# An antibody Fv against a family 2 glycosyl transferase

The surface covered by this antibody was a highly polar patch on a family 2 glycosyl transferase from Acetivibrio thermocellus. A lysine-rich helix ran into a loop of charged and amide side chains, with a strand and further loops alongside. All structures and effects on binding described here came from computer prediction, with no laboratory measurement behind them.

Target sequence, possibly one domain of the protein: MYDKPLVSVIIPTFNREKLLPKTIDSVINQTYENWELLIVDDKSTDDTKKVVMDYAKKDNRIKYLLNNGNKGPGAARNFGINNCNGKYIAFLDSDDQWLKNH

Starting Fv: VH: QVQLVQSGAEVRKPGASVKVSCKASGDSFSSYGYSWVRQAPGQGLEWMGSIIPRFETTAYAQKFQGRVTITADESTSTAYMELSSLRSEDTAIYYCARQENPIYAMDSWGKGTLVTVSS VL: DIQMTQSPSTLSASIGDRVTITCRASEGINFFLAWYQQKPGKAPKLLIYKASNLQSGAPSRFSGSGSGTDFTLTISSLQPDDFATYYCQQVKFYPFTFGGGTKLEIK

Modelled complex:
């Protein structure tokens, strides 16, 4: 395997227990495989954390982060950037989906 | 350079519990993952579970679910593995190993802790 | 759980031989495969990560290849120091299962 660069996919999220599975699945189904997925929870009050943790306990590339700082999607994105390892960074909204070949 | 220092050999009776420690030297303890891998005499390597403290992730092999607890203490840079309801088949060397995020391998290993379960 | 089938279980070879050890995953794991060397009485040591990347400090005679489900560890010219047991491990999906090991004996 030649060096394909790591891509960090950052999803800021707030109260998205129902929408996140489709979004996460769209990343899982990418043909490009060298990614990490950081789901940055902006202090959700629903089952968002449980949904993400069910994925994270199966696929090592998926991680949950609680944004314990300033609220809002910009702050959550910055928190994700500070905790990622990719050569490239991609942002995905929690109610959006990647096309198969992004 | 990381060094993983494990606690010393243990002898236990069947039905007891054992808790093994793994102290990591170096920076950024919480950003790494720590796995526990055991090896019974003359046998292969068996993954037991992992913890990644920063991401609040703990995972266990189903074989050990309900008997193993893996924890970490950031203030002492120490990971722990506790195995309960011990049986003679649990006699093994227990290794801790560090893994980076994202995980591609276990790049640093402790020297192992012999746990002997005998009546 | 992903089963890792490693073959052969024991391999005898002479110094200077080209040695090949295989590992097969029961499901696709892409490149999320590592190879370890373990000598008697010692902890495992990382040789190969991401299926084909040589770990810093490992001898250049070791190489890894494969992706998906079929993987190979190759020693291009066997040396006396290579007498050991070799394990593959997948790290894509929990639990991070190991192969059964290949004991390499020098003929």
């Amino acid at each position: 395997m030649y060096d394909k660069p790591l891509v960090s996919v950052i999803i800021p999220t707030f109260n998205r227990e129902k929408l996140l599975p489709k979004t996460i699945d769209s990343v899982i189904n990418q043909t490009y495989e060298n990614w990490e997925l950081l789901i940055v929870d902006d202090k959700s009050t629903d089952d968002t954390k449980k949904v993400v943790m069910d994925y994270a306990k199966k696929d090592n590339r998926i991680k949950y982060l609680l944004n314990n700082g300033n609220k809002g999607p910009g702050a959550a994105r910055n928190f994700g950037i500070n905790n990622c390892n990719g050569k490239y960074i991609a942002f995905l909204d929690s109610d959006d989906q990647w096309l198969k070949n992004h | 350079q990381v060094q993983l220092v494990q606690s010393g050999a243990e002898v236990r009776k069947p039905g007891a519990s054992v808790k093994v420690s793994c102290k990591a030297s170096g920076d950024s303890f919480s950003s790494y993952g720590y796995s526990w891998v055991r090896q019974a005499p003359g046998q292969g390597l068996e993954w037991m579970g992992s913890i990644i403290p920063r991401f609040e992730t703990t995972a266990y092999a189903q074989k050990f679910q309900g008997r193993v607890t893996i924890t970490a203490d950031e203030s002492t840079s120490t990971a722990y593995m506790e195995l309960s309801s011990l049986r003679s088949e649990d006699t093994a060397i227990y290794y801790c190993a560090r893994q980076e995020n994202p995980i591609y391998a276990m790049d640093s290993w402790g020297k192992g802790t012999l746990v002997t379960v005998s009546s | 759980d992903i089963q890792m089938t490693q073959s052969p279980s024991t391999l005898s070879a002479s110094i200077g031989d080209r040695v090949t050890i295989t590992c097969r995953a029961s499901e696709g794991i892409n490149f999320f495969l590592a190879w370890y060397q373990q000598k008697p009485g010692k902890a495992p040591k990382l040789l190969i990560y991401k299926a084909s990347n040589l770990q810093s400090g490992a001898p250049s005679r070791f190489s890894g290849s494969g992706s998906g489900t079929d993987f190979t560890l190759t020693i291009s010219s066997l040396q006396p120091d290579d007498f050991a047991t070799y394990y593959c491990q997948q790290v894509k999906f929990y639990p991070f299962t190991f192969g059964g090991g290949t004991k390499l004996e020098i003929k």

Numbering is sequential along each chain, rather than by an antibody scheme. Antibody residues are marked VH or VL.

In the starting model, CDR-H2 met target K49, K63, L65 and N83. CDR-H3 and CDR-L3 converged on target N60, while CDR-L1 lay against target E33, N34 and R61. Each variant was made from the best design so far and compared with it.

## CDR-H2 and CDR-L3, across the strand and loop

The first variant combined VH F55E with VL F31L and was predicted to impair binding severely. VH F55 had rested on target K63 and L65, and VL F31 on target E33 and N34. The variant could not be placed reliably, so its contacts were unknown. Both edits removed an aromatic ring, and neither could be blamed alone.

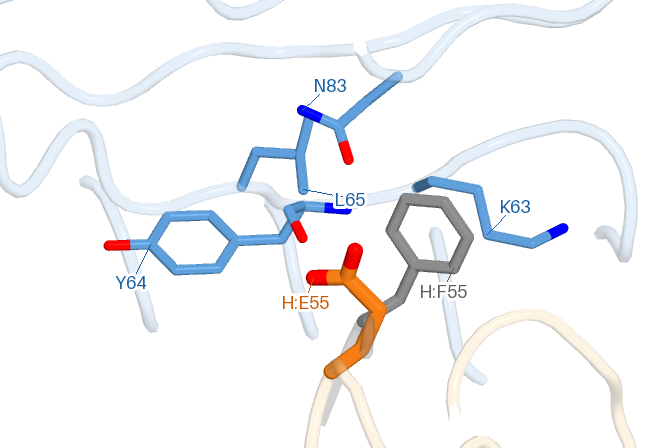
VH F55E, laid onto the earlier pose near target K63, Y64, L65 and N83, with the old side chain gray, the new one orange and target residues blue. Only one of the repeated predictions is pictured each time, with dashes for its possible hydrogen bonds; only those that persist from model to model count as bonds in the text.

VL Y94P brought a large predicted loss of binding. The tyrosine had lain against target K57, K58 and N60, and its backbone had hydrogen-bonded to that of K58. With proline, no dependable arrangement emerged. Proline is small, restricts the backbone and lacks an amide hydrogen, so it may have disturbed both the packing and the loop's shape.

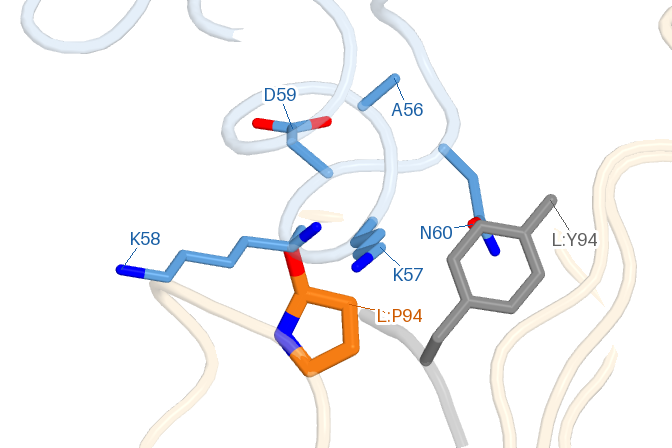
VL Y94P beside the target stretch from A56 to N60.

On its own, VH F55I was also predicted to impair binding greatly. The phenylalanine's packing against target K63 and L65 gave way to an uncertain placement of the antibody. Isoleucine is hydrophobic too, which suggested that shape mattered: a flat ring can lie along a lysine's carbon chain and against a leucine in a way that a branched side chain may not.

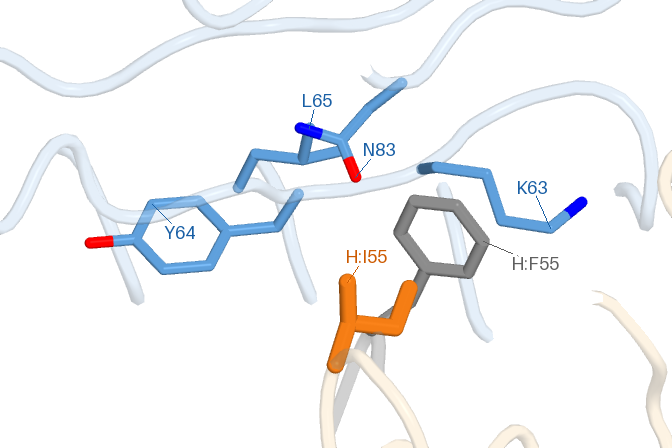
VH F55I near target K63, Y64, L65 and N83.

Pairing VH F55P with VL Y94W left predicted binding far weaker. These edits replaced the rings touching target K63 and L65 on one side and K57, K58 and N60 on the other, and no trustworthy complex resulted. Since VH F55 had already proved sensitive, the variant said little about tryptophan at VL 94.

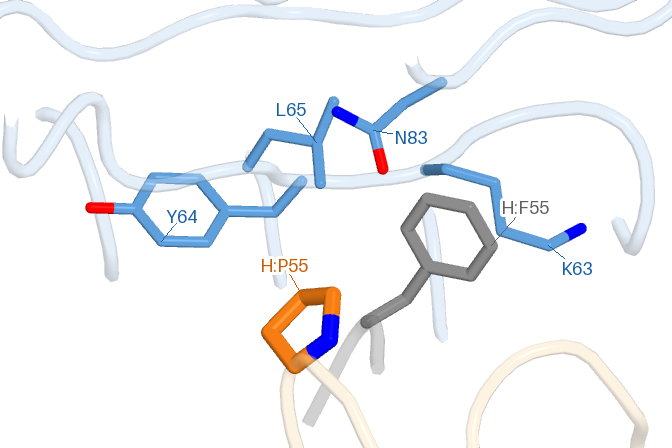
VH F55P, laid onto the earlier pose, with target K63, Y64, L65 and N83.

## The VL side of the interface

VL F96H was predicted to impair binding. Both the old and new rings packed against target N60, so the contacts did not explain the decline. One possibility was that the more polar histidine paid a higher price for being shielded from water.

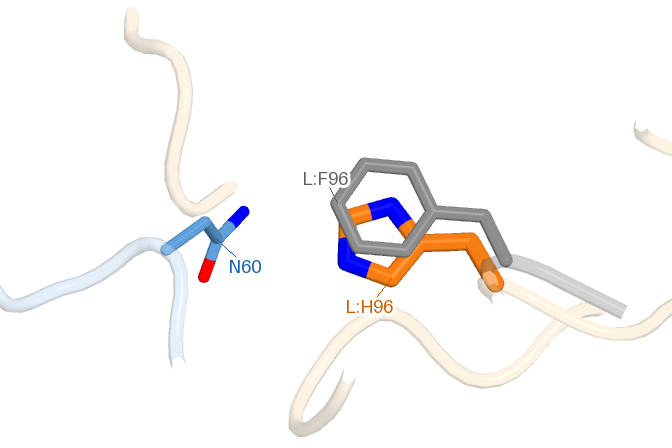
VL F96H next to target N60.

With VL S52R, predicted binding was essentially unchanged. This CDR-L2 serine had hydrogen-bonded to the backbone of target M1, whereas arginine only grazed M1 and Y2. The bond to the end of the target chain therefore seemed to contribute little, and the edit was not kept.

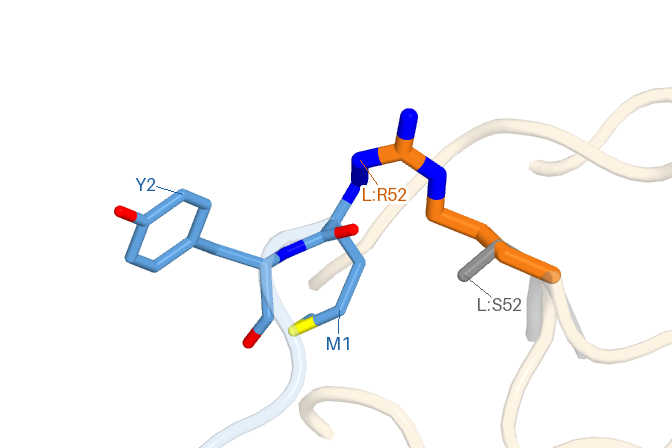
VL S52R beside target M1 and Y2.

Together, VL V91I and VL F93L were predicted to impair binding. Locally, little changed: VL 91 kept its backbone hydrogen bond to target N60, and VL 93 still touched target D59. Elsewhere, VH N101 and VH I103 lost their backbone bonds to target N85 and N60, respectively, and VH P102 left target L6. New bonds to N60 formed from the VH P102 backbone and VL Y94. This rearrangement may have been the cost, though it could not be assigned to either edit.

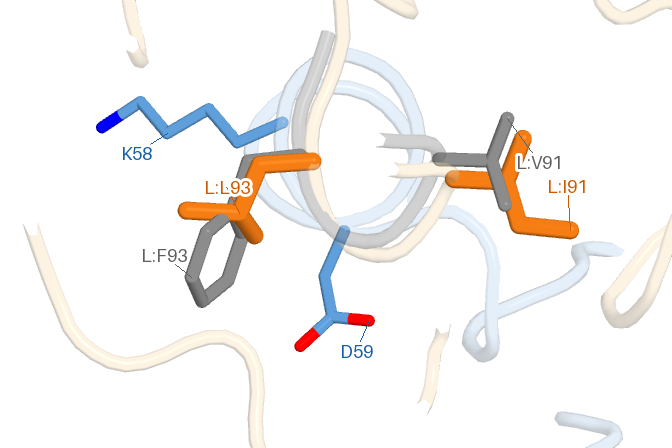
VL F93L and VL V91I, with target K58 and D59.

VL Y94I caused a steep fall in predicted binding. Isoleucine retained the backbone bond to target K58 and the contact with K57, but lost the tyrosine's packing against K58 and N60. The backbone bonds from VH N101 to target N85 and VH I103 to target N60 also disappeared. As with proline, the tyrosine's reach was gone, suggesting that its side chain helped seat the whole interface.

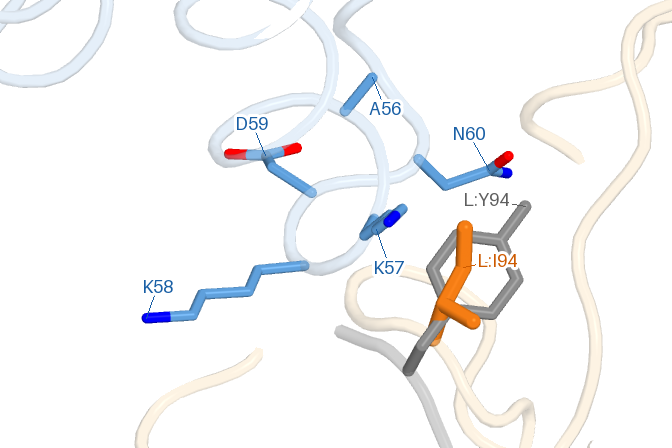
VL Y94I alongside target A56, K57, K58, D59 and N60.

## The VH loops

A variant carrying VH F55L and VH P102G was predicted to impair binding heavily. The phenylalanine had covered target K63 and L65, and the proline target L6 and N85, but the new complex was too uncertain to read. Leucine removed a ring, while glycine probably loosened CDR-H3. Either could have been responsible.

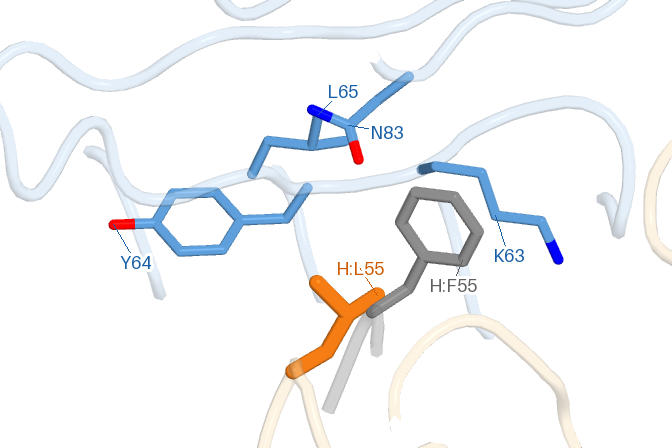
VH F55L near target K63, Y64, L65 and N83.

Predicted binding dropped sharply with VH R54W. Arginine had hydrogen-bonded to target N83, and with tryptophan the antibody found no convincing position. A bulky, rigid ring may have been a poor substitute for a flexible, charged side chain at this polar spot.

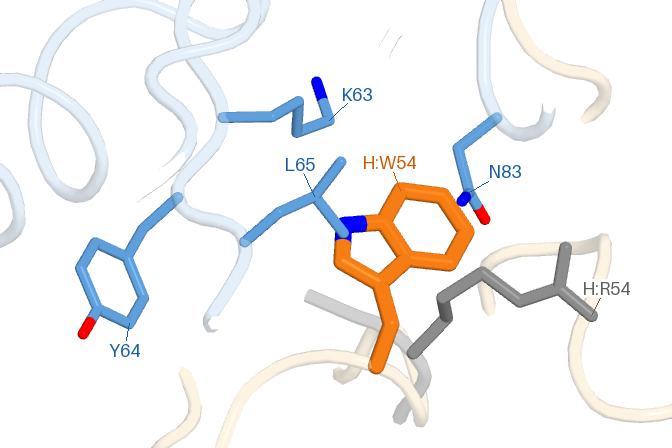
VH R54W, laid onto the earlier pose, near target K63, Y64, L65 and N83.

VH R54L with VH I103L was likewise predicted to impair binding by a wide margin. Leucine could not reproduce the arginine's hydrogen bond to target N83, and VH I103 had both touched target N60 and bonded to it through its backbone. No reliable new contacts were available. The result fitted a dislike of hydrophobic residues at VH 54, but the second edit clouded that inference.

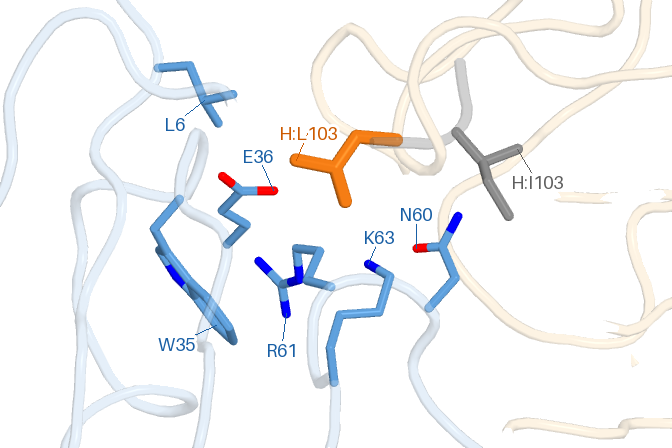
VH I103L among target L6, W35, E36, N60, R61 and K63.

## The helix and the surrounding rim

VH T57L was predicted to improve binding. Threonine had only brushed target M53 and A56, whereas leucine packed against A56 and K57. Its longer nonpolar side chain probably closed a gap at the helix, meeting the alanine's methyl group and the lysine's carbon chain. This variant became the best design so far.

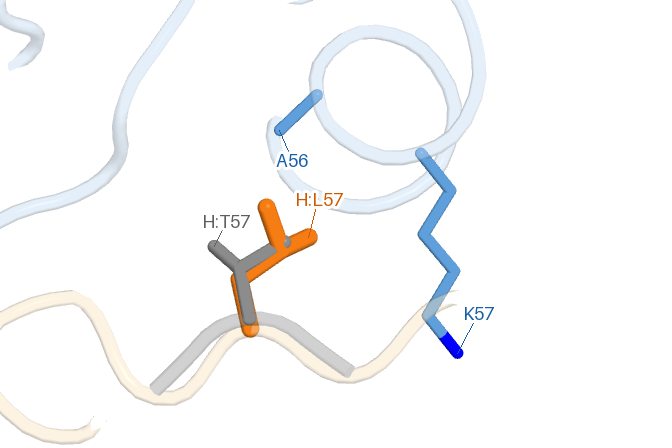
VH T57L against target A56 and K57.

Adding VL N30A and VL F93Y was predicted to improve binding further. VL 30 still touched target E33 and VL 93 still touched target D59, so the contacts offered no clear explanation. Tyrosine's hydroxyl might suit the polar surroundings, and alanine might fit more easily, but neither edit was tried alone. Both were carried forward with VH T57L.

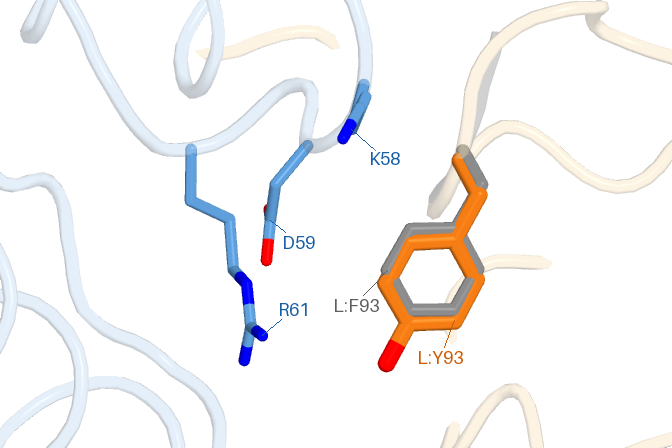
VL F93Y near target K58, D59 and R61.

On that background, VH F55W with VL A30K was predicted to impair binding drastically. The old residues had contacted target K63 and L65, and target E33, respectively, and the variant had no credible placement. Lysine near a glutamate might seem attractive, but any benefit was hidden. Tryptophan may have been too large for the phenylalanine's site, although the two effects could not be separated.

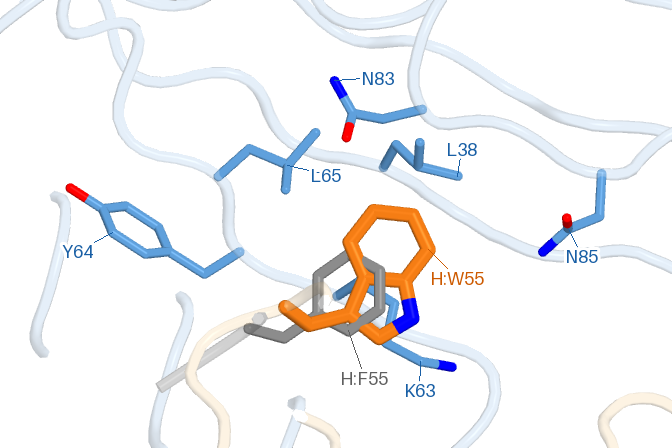
VH F55W with target L38, K63, Y64, L65, N83 and N85.

VH L57F combined with VL F96L made no appreciable difference to predicted binding. Phenylalanine at VH 57 packed against target A56 and K57 as leucine had, while leucine at VL 96 largely withdrew from target N60. VL Y94 gained a hydrogen bond to N60 and lost its packing on target K58. Both edits may have been tolerated, or their effects may have cancelled. Neither was kept.

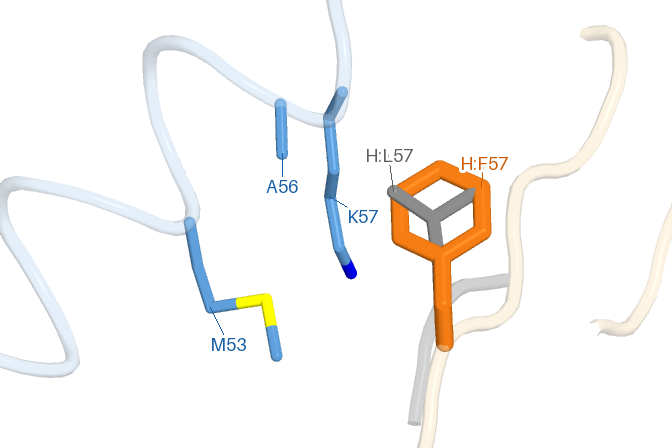
VH L57F beside target M53, A56 and K57.

## What this target wants

The best design overall carried VH T57L, VL N30A and VL F93Y. It was predicted to bind far better than the start, with a confidently modelled interface.

Final Fv: VH: QVQLVQSGAEVRKPGASVKVSCKASGDSFSSYGYSWVRQAPGQGLEWMGSIIPRFELTAYAQKFQGRVTITADESTSTAYMELSSLRSEDTAIYYCARQENPIYAMDSWGKGTLVTVSS VL: DIQMTQSPSTLSASIGDRVTITCRASEGIAFFLAWYQQKPGKAPKLLIYKASNLQSGAPSRFSGSGSGTDFTLTISSLQPDDFATYYCQQVKYYPFTFGGGTKLEIK

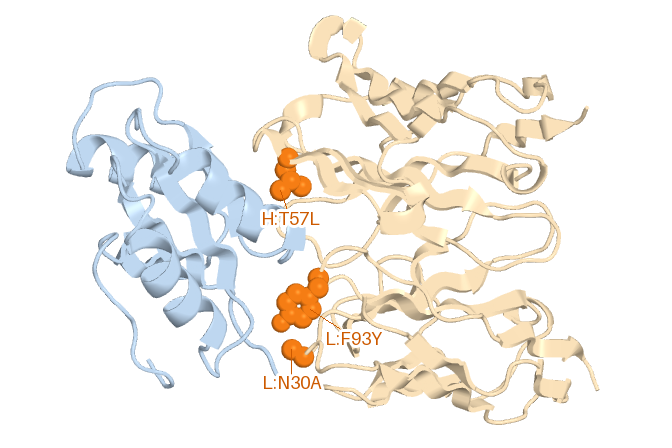
The whole final complex, with the target pale blue, the antibody pale orange and side chains that differ from the start as orange spheres.

The predictions favored nonpolar side chains laid along this polar surface, especially against its lysines. The clearest cases were phenylalanine at VH 55 over target K63 and L65, tyrosine at VL 94 across target K57, K58 and N60, and leucine at VH 57 against the helix. Phenylalanine at VH 57 appeared acceptable in the one pairing tried, and alanine at VL 30 with tyrosine at VL 93 was favored as a pair.

Target N60 was the hub of the modelled interface, hydrogen-bonded by the backbones of VH I103, VL V91 and VL K92 and flanked by VL F96. Salt bridges joined VH E56 to target K49 and VL K92 to target E33. Arginine remained the preferred residue at VH 54, although its bond to target N83 was absent from the final model, leaving its role uncertain.

The predictions argued against swapping the rings at VH 55 and VL 94 for aliphatic side chains, placing hydrophobic residues at VH 54, or using histidine at VL 96. They favored preserving the loop geometry around target N60 and adding packing where a short side chain fell just short of the target.